# Mutations in a minibinder against a *Parvibaculum* phasin

The target is a phasin family protein from *Parvibaculum* sp.

Target sequence: MNDMPREMFDAFTATATAAANGMKRINTELMDFGKARLETDASAAEAIFGAKSMKDMMALQRDFMVSTMEAYTQEATKLRDMTMEVTNEVMGHLPKPLSL

Starting binder sequence: MSSPSSSGGSSLARLLEEEARLQRARLRALQAIEAIVDSDDDEEEVDERLERLAAEYRRRGQPDQAEVVERVLRRMRERRRASA

Predicted structure:
Amino acid sequence: MNDMPREMFDAFTATATAAANGMKRINTELMDFGKARLETDASAAEAIFGAKSMKDMMALQRDFMVSTMEAYTQEATKLRDMTMEVTNEVMGHLPKPLSL
Amino acid sequence: MSSPSSSGGSSLARLLEEEARLQRARLRALQAIEAIVDSDDDEEEVDERLERLAAEYRRRGQPDQAEVVERVLRRMRERRRASA
Repeated sequence: MNDMPREMFDAFTATATAAANGMKRINTELMDFGKARLETDASAAEAIFGAKSMKDMMALQRDFMVSTMEAYTQEATKLRDMTMEVTNEVMGHLPKPLSL
Repeated sequence: MSSPSSSGGSSLARLLEEEARLQRARLRALQAIEAIVDSDDDEEEVDERLERLAAEYRRRGQPDQAEVVERVLRRMRERRRASA
């Protein structure tokens, strides 16, 4: 209204909304990952602590280290992909004049 | 002001990748421990080899790997006392 044309105001609003929604999605994913890690880490610690032999304990520890490495690698990839998606959505709403 | 979500997500991904690299280094240390523990050496020889392995990791500036060895060695000694 003030000095801003209606199309510019709508583009600004859509851009801000996309950014906020994108940040919420990433934050939710991190919270979900953190919760899953806490449960997984506690479960693994119980199994390792309760192992009957040294060989069983080391096998459980090895499995935990492998799965943890894989989980963190997969989550890093997922976050990278989500960040790219959010960036593209935000950039698609930026106010810009008609140009092609 | 910082970028919206792109900077935060990229930084977090790098932190997770670094954690994965740390876990890979710890896994290699565990594999070296397994080779020593699975040998035909007696308990005293296994202890000595593990102590040397931990010392080597510390001398090379690899304290995270050394800690893995030291933790396993502590657990072995604790279990021997508990089973007596």

All structures and binding outcomes here are computed, and none has been measured.

## Trial 1

Phenylalanine replaces binder Leu12 and leucine replaces Ala13, first-helix residues touching target Leu30 and Ala76, respectively. The pair seems not to matter for predicted binding and is not kept. The new residues add target Leu79 and Arg80, but binder Glu17 loses Ala76, possibly offsetting the gain.

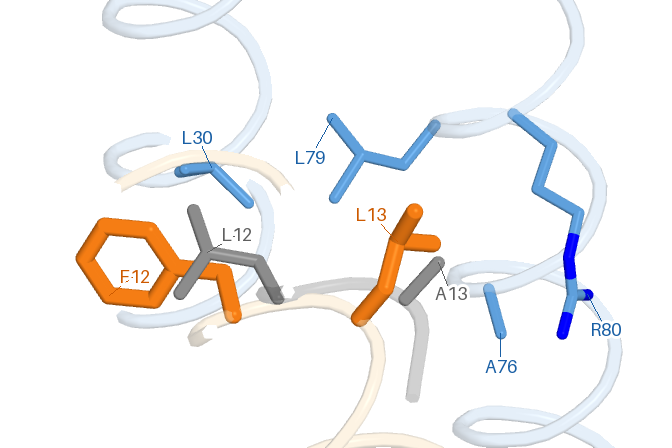
Phenylalanine and leucine in place of Leu12 and Ala13 near target Leu30, Ala76, Leu79 and Arg80, with old side chains gray, new ones orange and target residues blue. These views use one predicted model apiece and draw its polar contacts as dashes; a bond that most other predictions lack is treated as absent in the text.

## Trial 2

Isoleucine replaces Arg79, which hydrogen-bonds from the binder's third helix to the backbone of target loop residues Ala51 and Lys52. With this mutation, the binder is predicted to grip better, and it becomes the working design. Ile79 lies against target Ser53, Met54 and Met57. Burying hydrocarbon beside methionines probably outweighs hydrogen bonds that water could also supply.

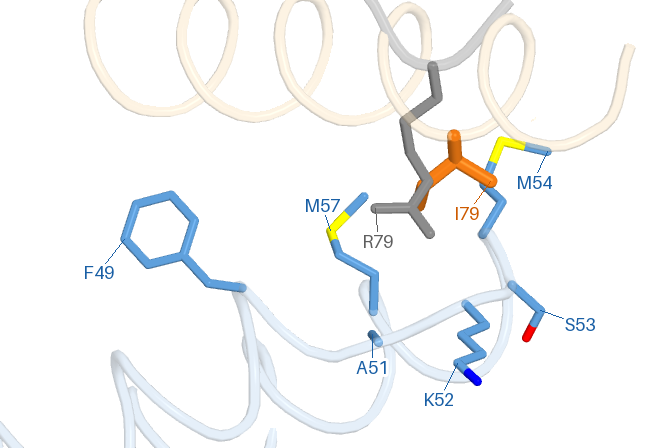
Isoleucine in place of Arg79 near target Ser53, Met54 and Met57.

## Trial 3

Phenylalanines replace binder Arg24 and Arg26, which rest on target Met69 and Met65, respectively. Predicted binding suffers greatly, and both arginines stay. No reliable complex emerges, so the cause is uncertain; rigid rings may fit poorly where flexible chains did.

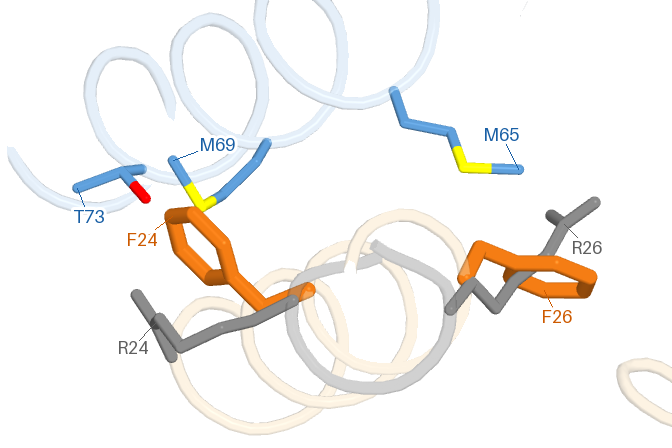
Phenylalanines in place of Arg24 and Arg26, overlaid on the earlier pose near target Met65 and Met69.

## Trial 4

Aspartate replaces Ser6, a binder loop residue grazing target Thr83 and Thr87. If this mutation is made, the binder is expected to bind about equally well, so Ser6 stays. Asp6 makes no lasting contact, suggesting that the serine's contribution is marginal.

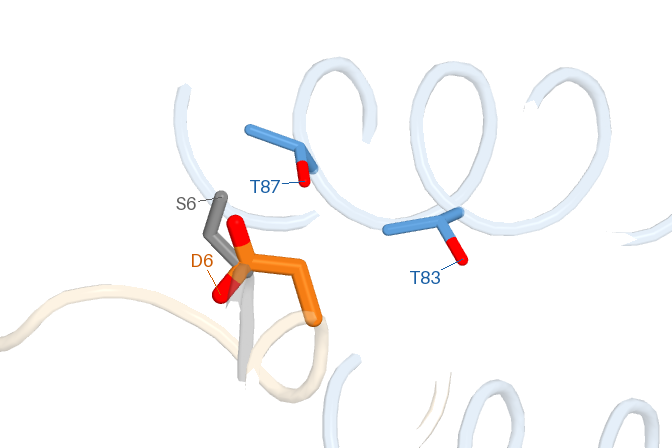
Aspartate in place of Ser6 near target Thr83 and Thr87.

## Trial 5

Alanine replaces binder Leu16, which touches target Tyr72, Glu75, Ala76 and Leu79, and histidine replaces Met76, which touches target Met54. The prediction places this variant above the working design, and both mutations are kept. Ala16 retains only Ala76, while His76 still meets Met54. A smaller residue at 16 may let the helices settle together, though neither mutation is tested alone.

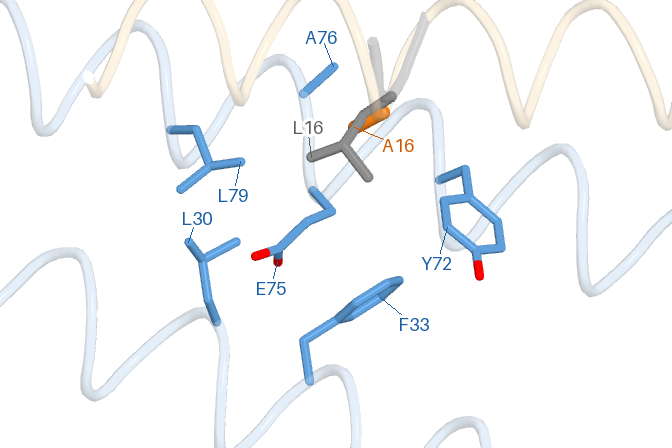
Alanine in place of Leu16 near target Tyr72, Glu75, Ala76 and Leu79.

## Trial 6

Threonine replaces Arg71, a residue of the binder's third helix without persistent target contact. Our model suggests that this enhances recognition of the target, and it is carried forward. Thr71 makes no persistent contact either, leaving the gain unexplained.

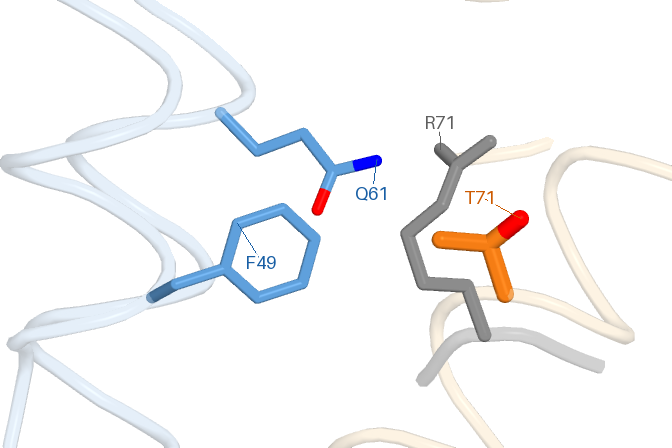
Threonine in place of Arg71, with target Phe49 and Gln61.

## Trial 7

The binder receives threonine in place of Ser7, proline in place of Gly8 and lysine in place of Arg26. Only Arg26 consistently touches the target, at Met65. The set seems to help predicted binding and is retained. Thr7 brushes target Thr83, Pro8 meets Met23, and Lys26 keeps Met65. Proline may steady the start of the first helix, but the contributions cannot be separated.

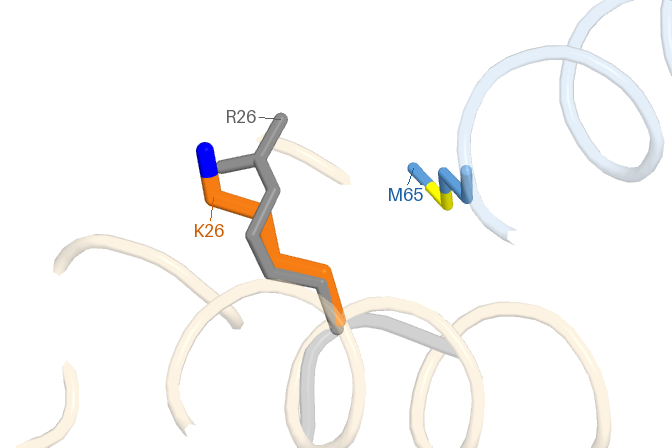
Lysine in place of Arg26 beside target Met65.

## Trial 8

Tryptophan replaces binder Ala16, tyrosine replaces Ile33 and methionine replaces Ile79. The old residues touch target Ala76, Met58, and Ser53 with Met54, respectively. With these mutations, the modelled grip is far worse, and they are discarded. All three reach more of the target, with Trp16 adding Leu30, Tyr72, Glu75 and Leu79, yet binder Arg75 loses its hydrogen bond to the target's Ala51 backbone. The added bulk may wedge the partners out of alignment.

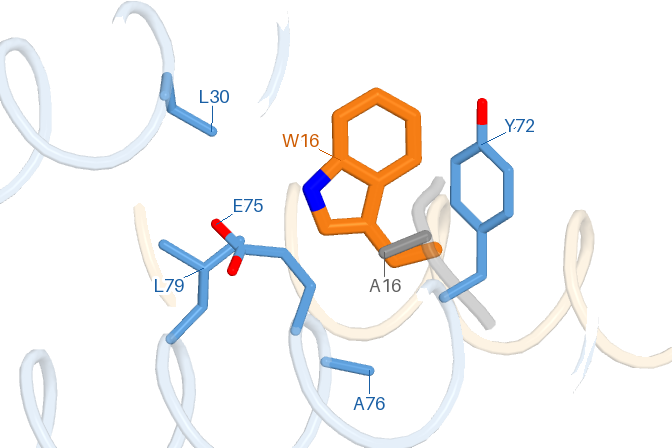
Tryptophan in place of Ala16 near target Leu30, Tyr72, Ala76 and Leu79.

## Trial 9

Aspartate replaces binder Glu17, which touches target Ala76 and forms a salt bridge with Arg80. Arginine replaces Val72, which lies on target Met57 and Met58. Computed binding suffers severely, and neither mutation is kept. Asp17 preserves both interactions, while Arg72 trades Met58 for a hydrogen bond to Gln61, and binder Leu27 loses target Arg62. Placing charge in a methionine-rich patch is a plausible cost, though the shorter acid may contribute.

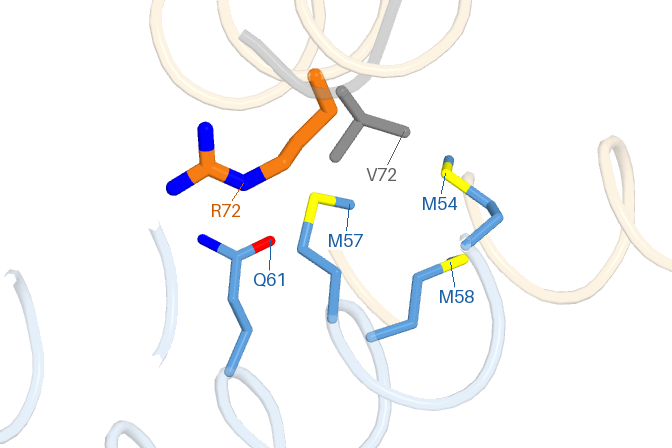
Arginine in place of Val72 near target Met57, Met58 and Gln61.

## Trial 10

Isoleucine replaces Val68, which touches target Met65 from the binder's third helix. If this mutation is made, the binder is predicted to bind worse, so valine stays. Ile68 gains no new partner, and binder Leu27 loses target Arg62. Even one extra carbon may disturb the neighboring packing.

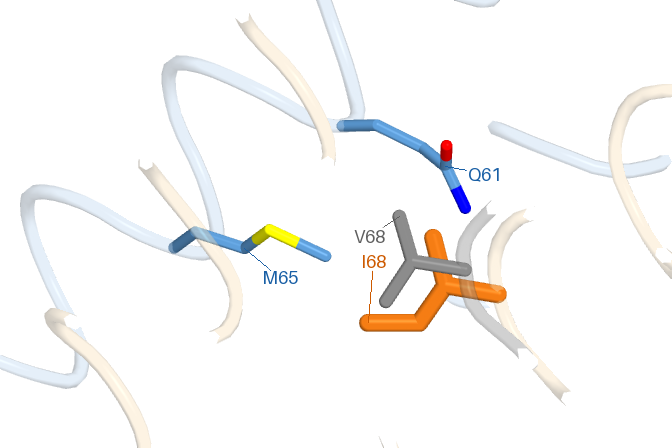
Isoleucine in place of Val68 near target Gln61 and Met65.

## Trial 11

Methionine replaces binder Glu19 and leucine replaces Ala20, both against target Tyr72, while methionine replaces Arg24, against Met69. The prediction places the variant far below the working design, which stands. Its placement on the target is too uncertain to interpret, although crowding at position 20 is conceivable.

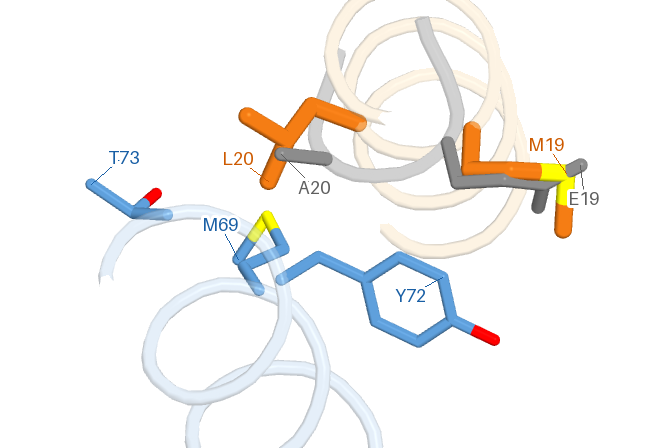
Methionine and leucine in place of Glu19 and Ala20, with target Met69 and Tyr72.

## Trial 12

Leucine replaces binder Ala13 and valine replaces Ala16, both of which touch target Ala76. Our model suggests that the pair hinders recognition, and the alanines remain. Both new residues reach further, including to target Leu79, but binder Glu17, Leu27 and Val72 lose target Ala76, Arg62 and Met57, respectively. Leu13 appeared in the neutral pair of trial 1, so suspicion leans toward Val16, which is bulkier than alanine and less suited to a helix.

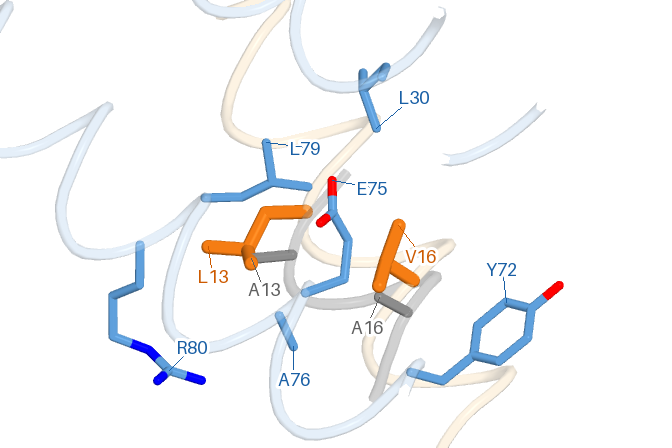
Leucine and valine in place of Ala13 and Ala16 near target Ala76, Leu79 and Arg80.

## Trial 13

Tyrosine replaces binder Glu19, which rests against target Tyr72. The mutation seems to hurt predicted binding and is dropped. Tyr19 touches the same residue, while binder Glu17 loses target Ala76. The ring apparently adds bulk without useful new packing.

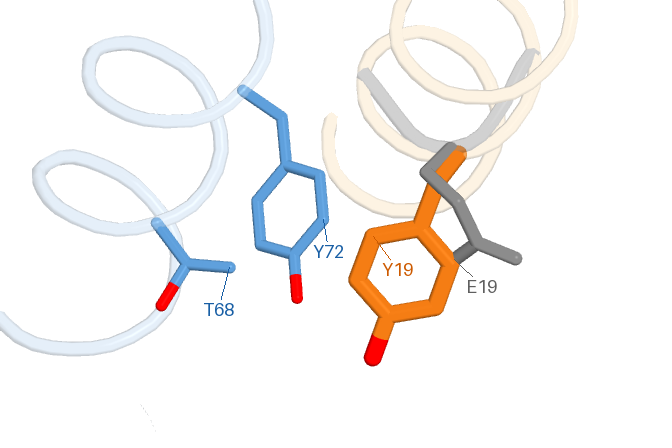
Tyrosine in place of Glu19 near target Thr68 and Tyr72.

## Trial 14

Alanine replaces binder Leu12, against target Leu30, and isoleucine replaces Arg24, against target Met69. With this pair, the binder is predicted to grip better, and both mutations join the working design. Each position keeps its partner. Binder Ala20 gains target Met69 and Ile79 gains Lys52, while binder Leu30 loses Met65. Less bulk at 12, a compact hydrophobic residue at 24, or both may improve the fit.

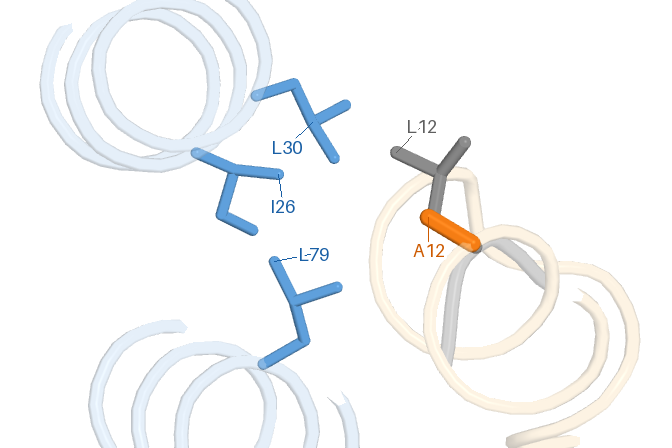
Alanine in place of Leu12 near target Ile26, Leu30 and Leu79.

## Trial 15

The binder receives glutamate in place of Thr7, aspartate in place of Ala13 and valine in place of Ala16. Thr7 skims target Thr83, both alanines touch Ala76, and Ala13 also meets Arg80. Predicted binding suffers heavily, and the set is rejected. Glu7 has no steady partner, Asp13 touches only target Leu79, and Val16 spreads onto Tyr72, Glu75 and Leu79. Binder Glu17, Ala20 and Leu27 each lose a contact. Charge beside a leucine and crowding at 16 could both contribute.

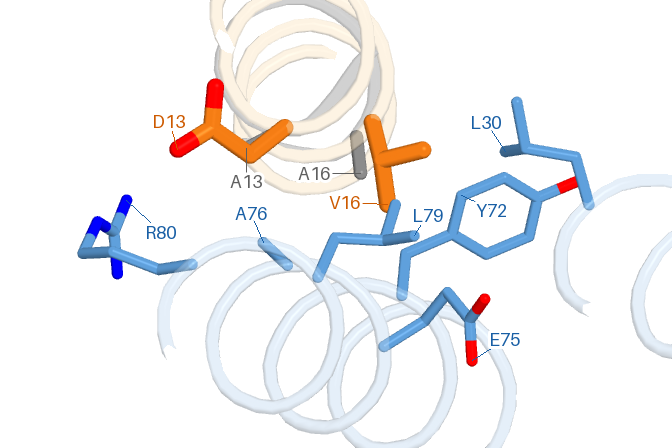
Aspartate and valine in place of Ala13 and Ala16 near target Ala76, Leu79 and Arg80.

## Trial 16

Leucines replace binder Ala12 and Glu17, and aspartate replaces Glu19. The old residues touch target Leu30, Ala76 with Arg80, and Tyr72, respectively. If these mutations are made, the binder is expected to bind far worse, so none is adopted. No dependable binding arrangement is found. Leu17 cannot form the Arg80 salt bridge, a possible cause that this trial does not isolate.

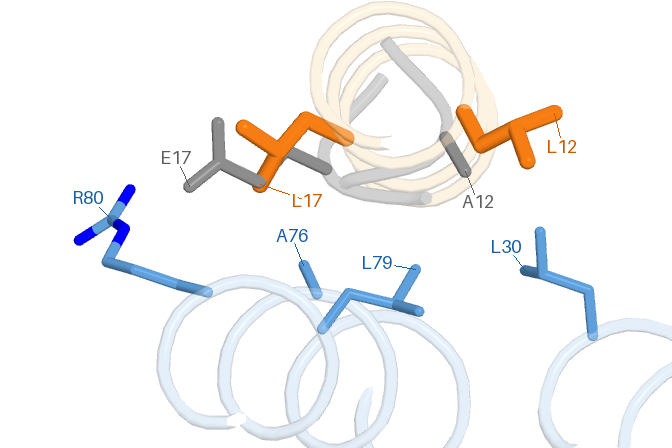
Leucines in place of Ala12 and Glu17, with target Leu30, Ala76 and Arg80.

## Trial 17

Isoleucine replaces Ser11 in the binder's first helix, and proline replaces Asp64 in its third; neither old residue holds a target contact. The prediction places the variant about level with the working design, which is unchanged. Both new residues also stay off the target, probably explaining the indifference, although binder Ile79 loses target Lys52.

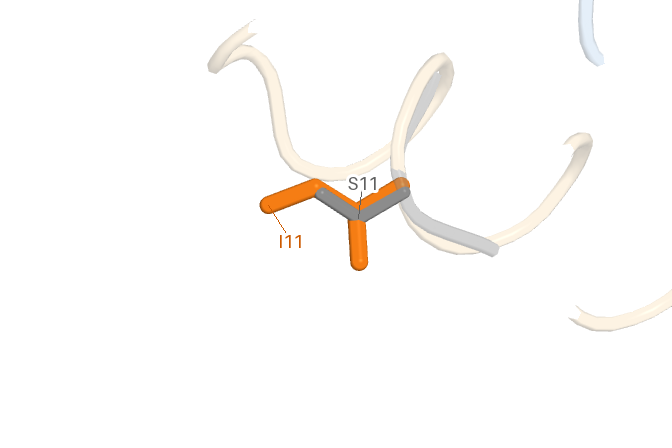
Isoleucine in place of Ser11, with no target residue close enough to draw.

## What the target wants

The best design combines the mutations of trials 2, 5, 6, 7 and 14. It has a confidently modelled interface and is predicted to bind far better than the start.

Final binder sequence: MSSPSSTPGSSAARLAEEEARLQIAKLRALQAIEAIVDSDDDEEEVDERLERLAAEYRRRGQPDQAEVVETVLRRHREIRRASA

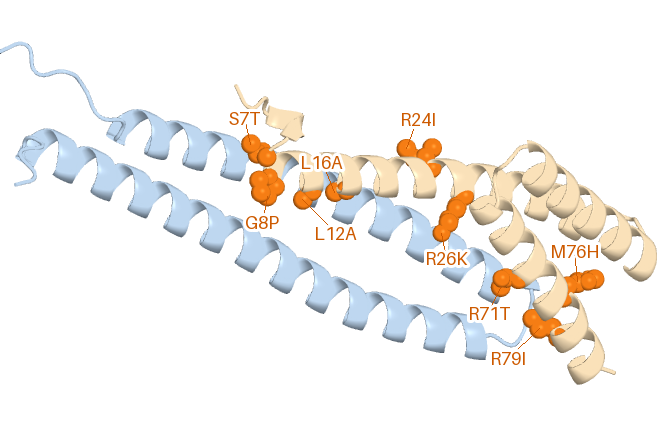
The final complex, with target pale blue, binder pale orange and side chains that differ from the start as orange spheres.

The predictions favor compact hydrophobic side chains against the target's methionines. Binder Ile24, Leu27, Ile33 and Val37 in the first helix, with Val68, Val72 and Ile79 in the third, cover target Met54, Met57, Met58, Met65, Met69 and their neighbors, assisted by Lys26 and His76. Alanine is favored at binder positions 12, 13, 16 and 20, facing target Leu30, Tyr72 and Ala76, although that evidence comes from combined mutations.

The favored design also keeps salt bridges from binder Glu17 and Glu34 to target Arg80 and Arg62, and hydrogen bonds from binder Arg75 to the backbone of target Phe49 and Ala51. Single mutations support isoleucine over arginine at 79, threonine over arginine at 71, valine over isoleucine at 68 and glutamate over tyrosine at 19. More tentatively, the predictions disfavor bulk at 16, charge at 13 or 72, paired aromatic rings at 24 and 26, and removing the acid at 17. Touching more of this target does not by itself improve predicted binding.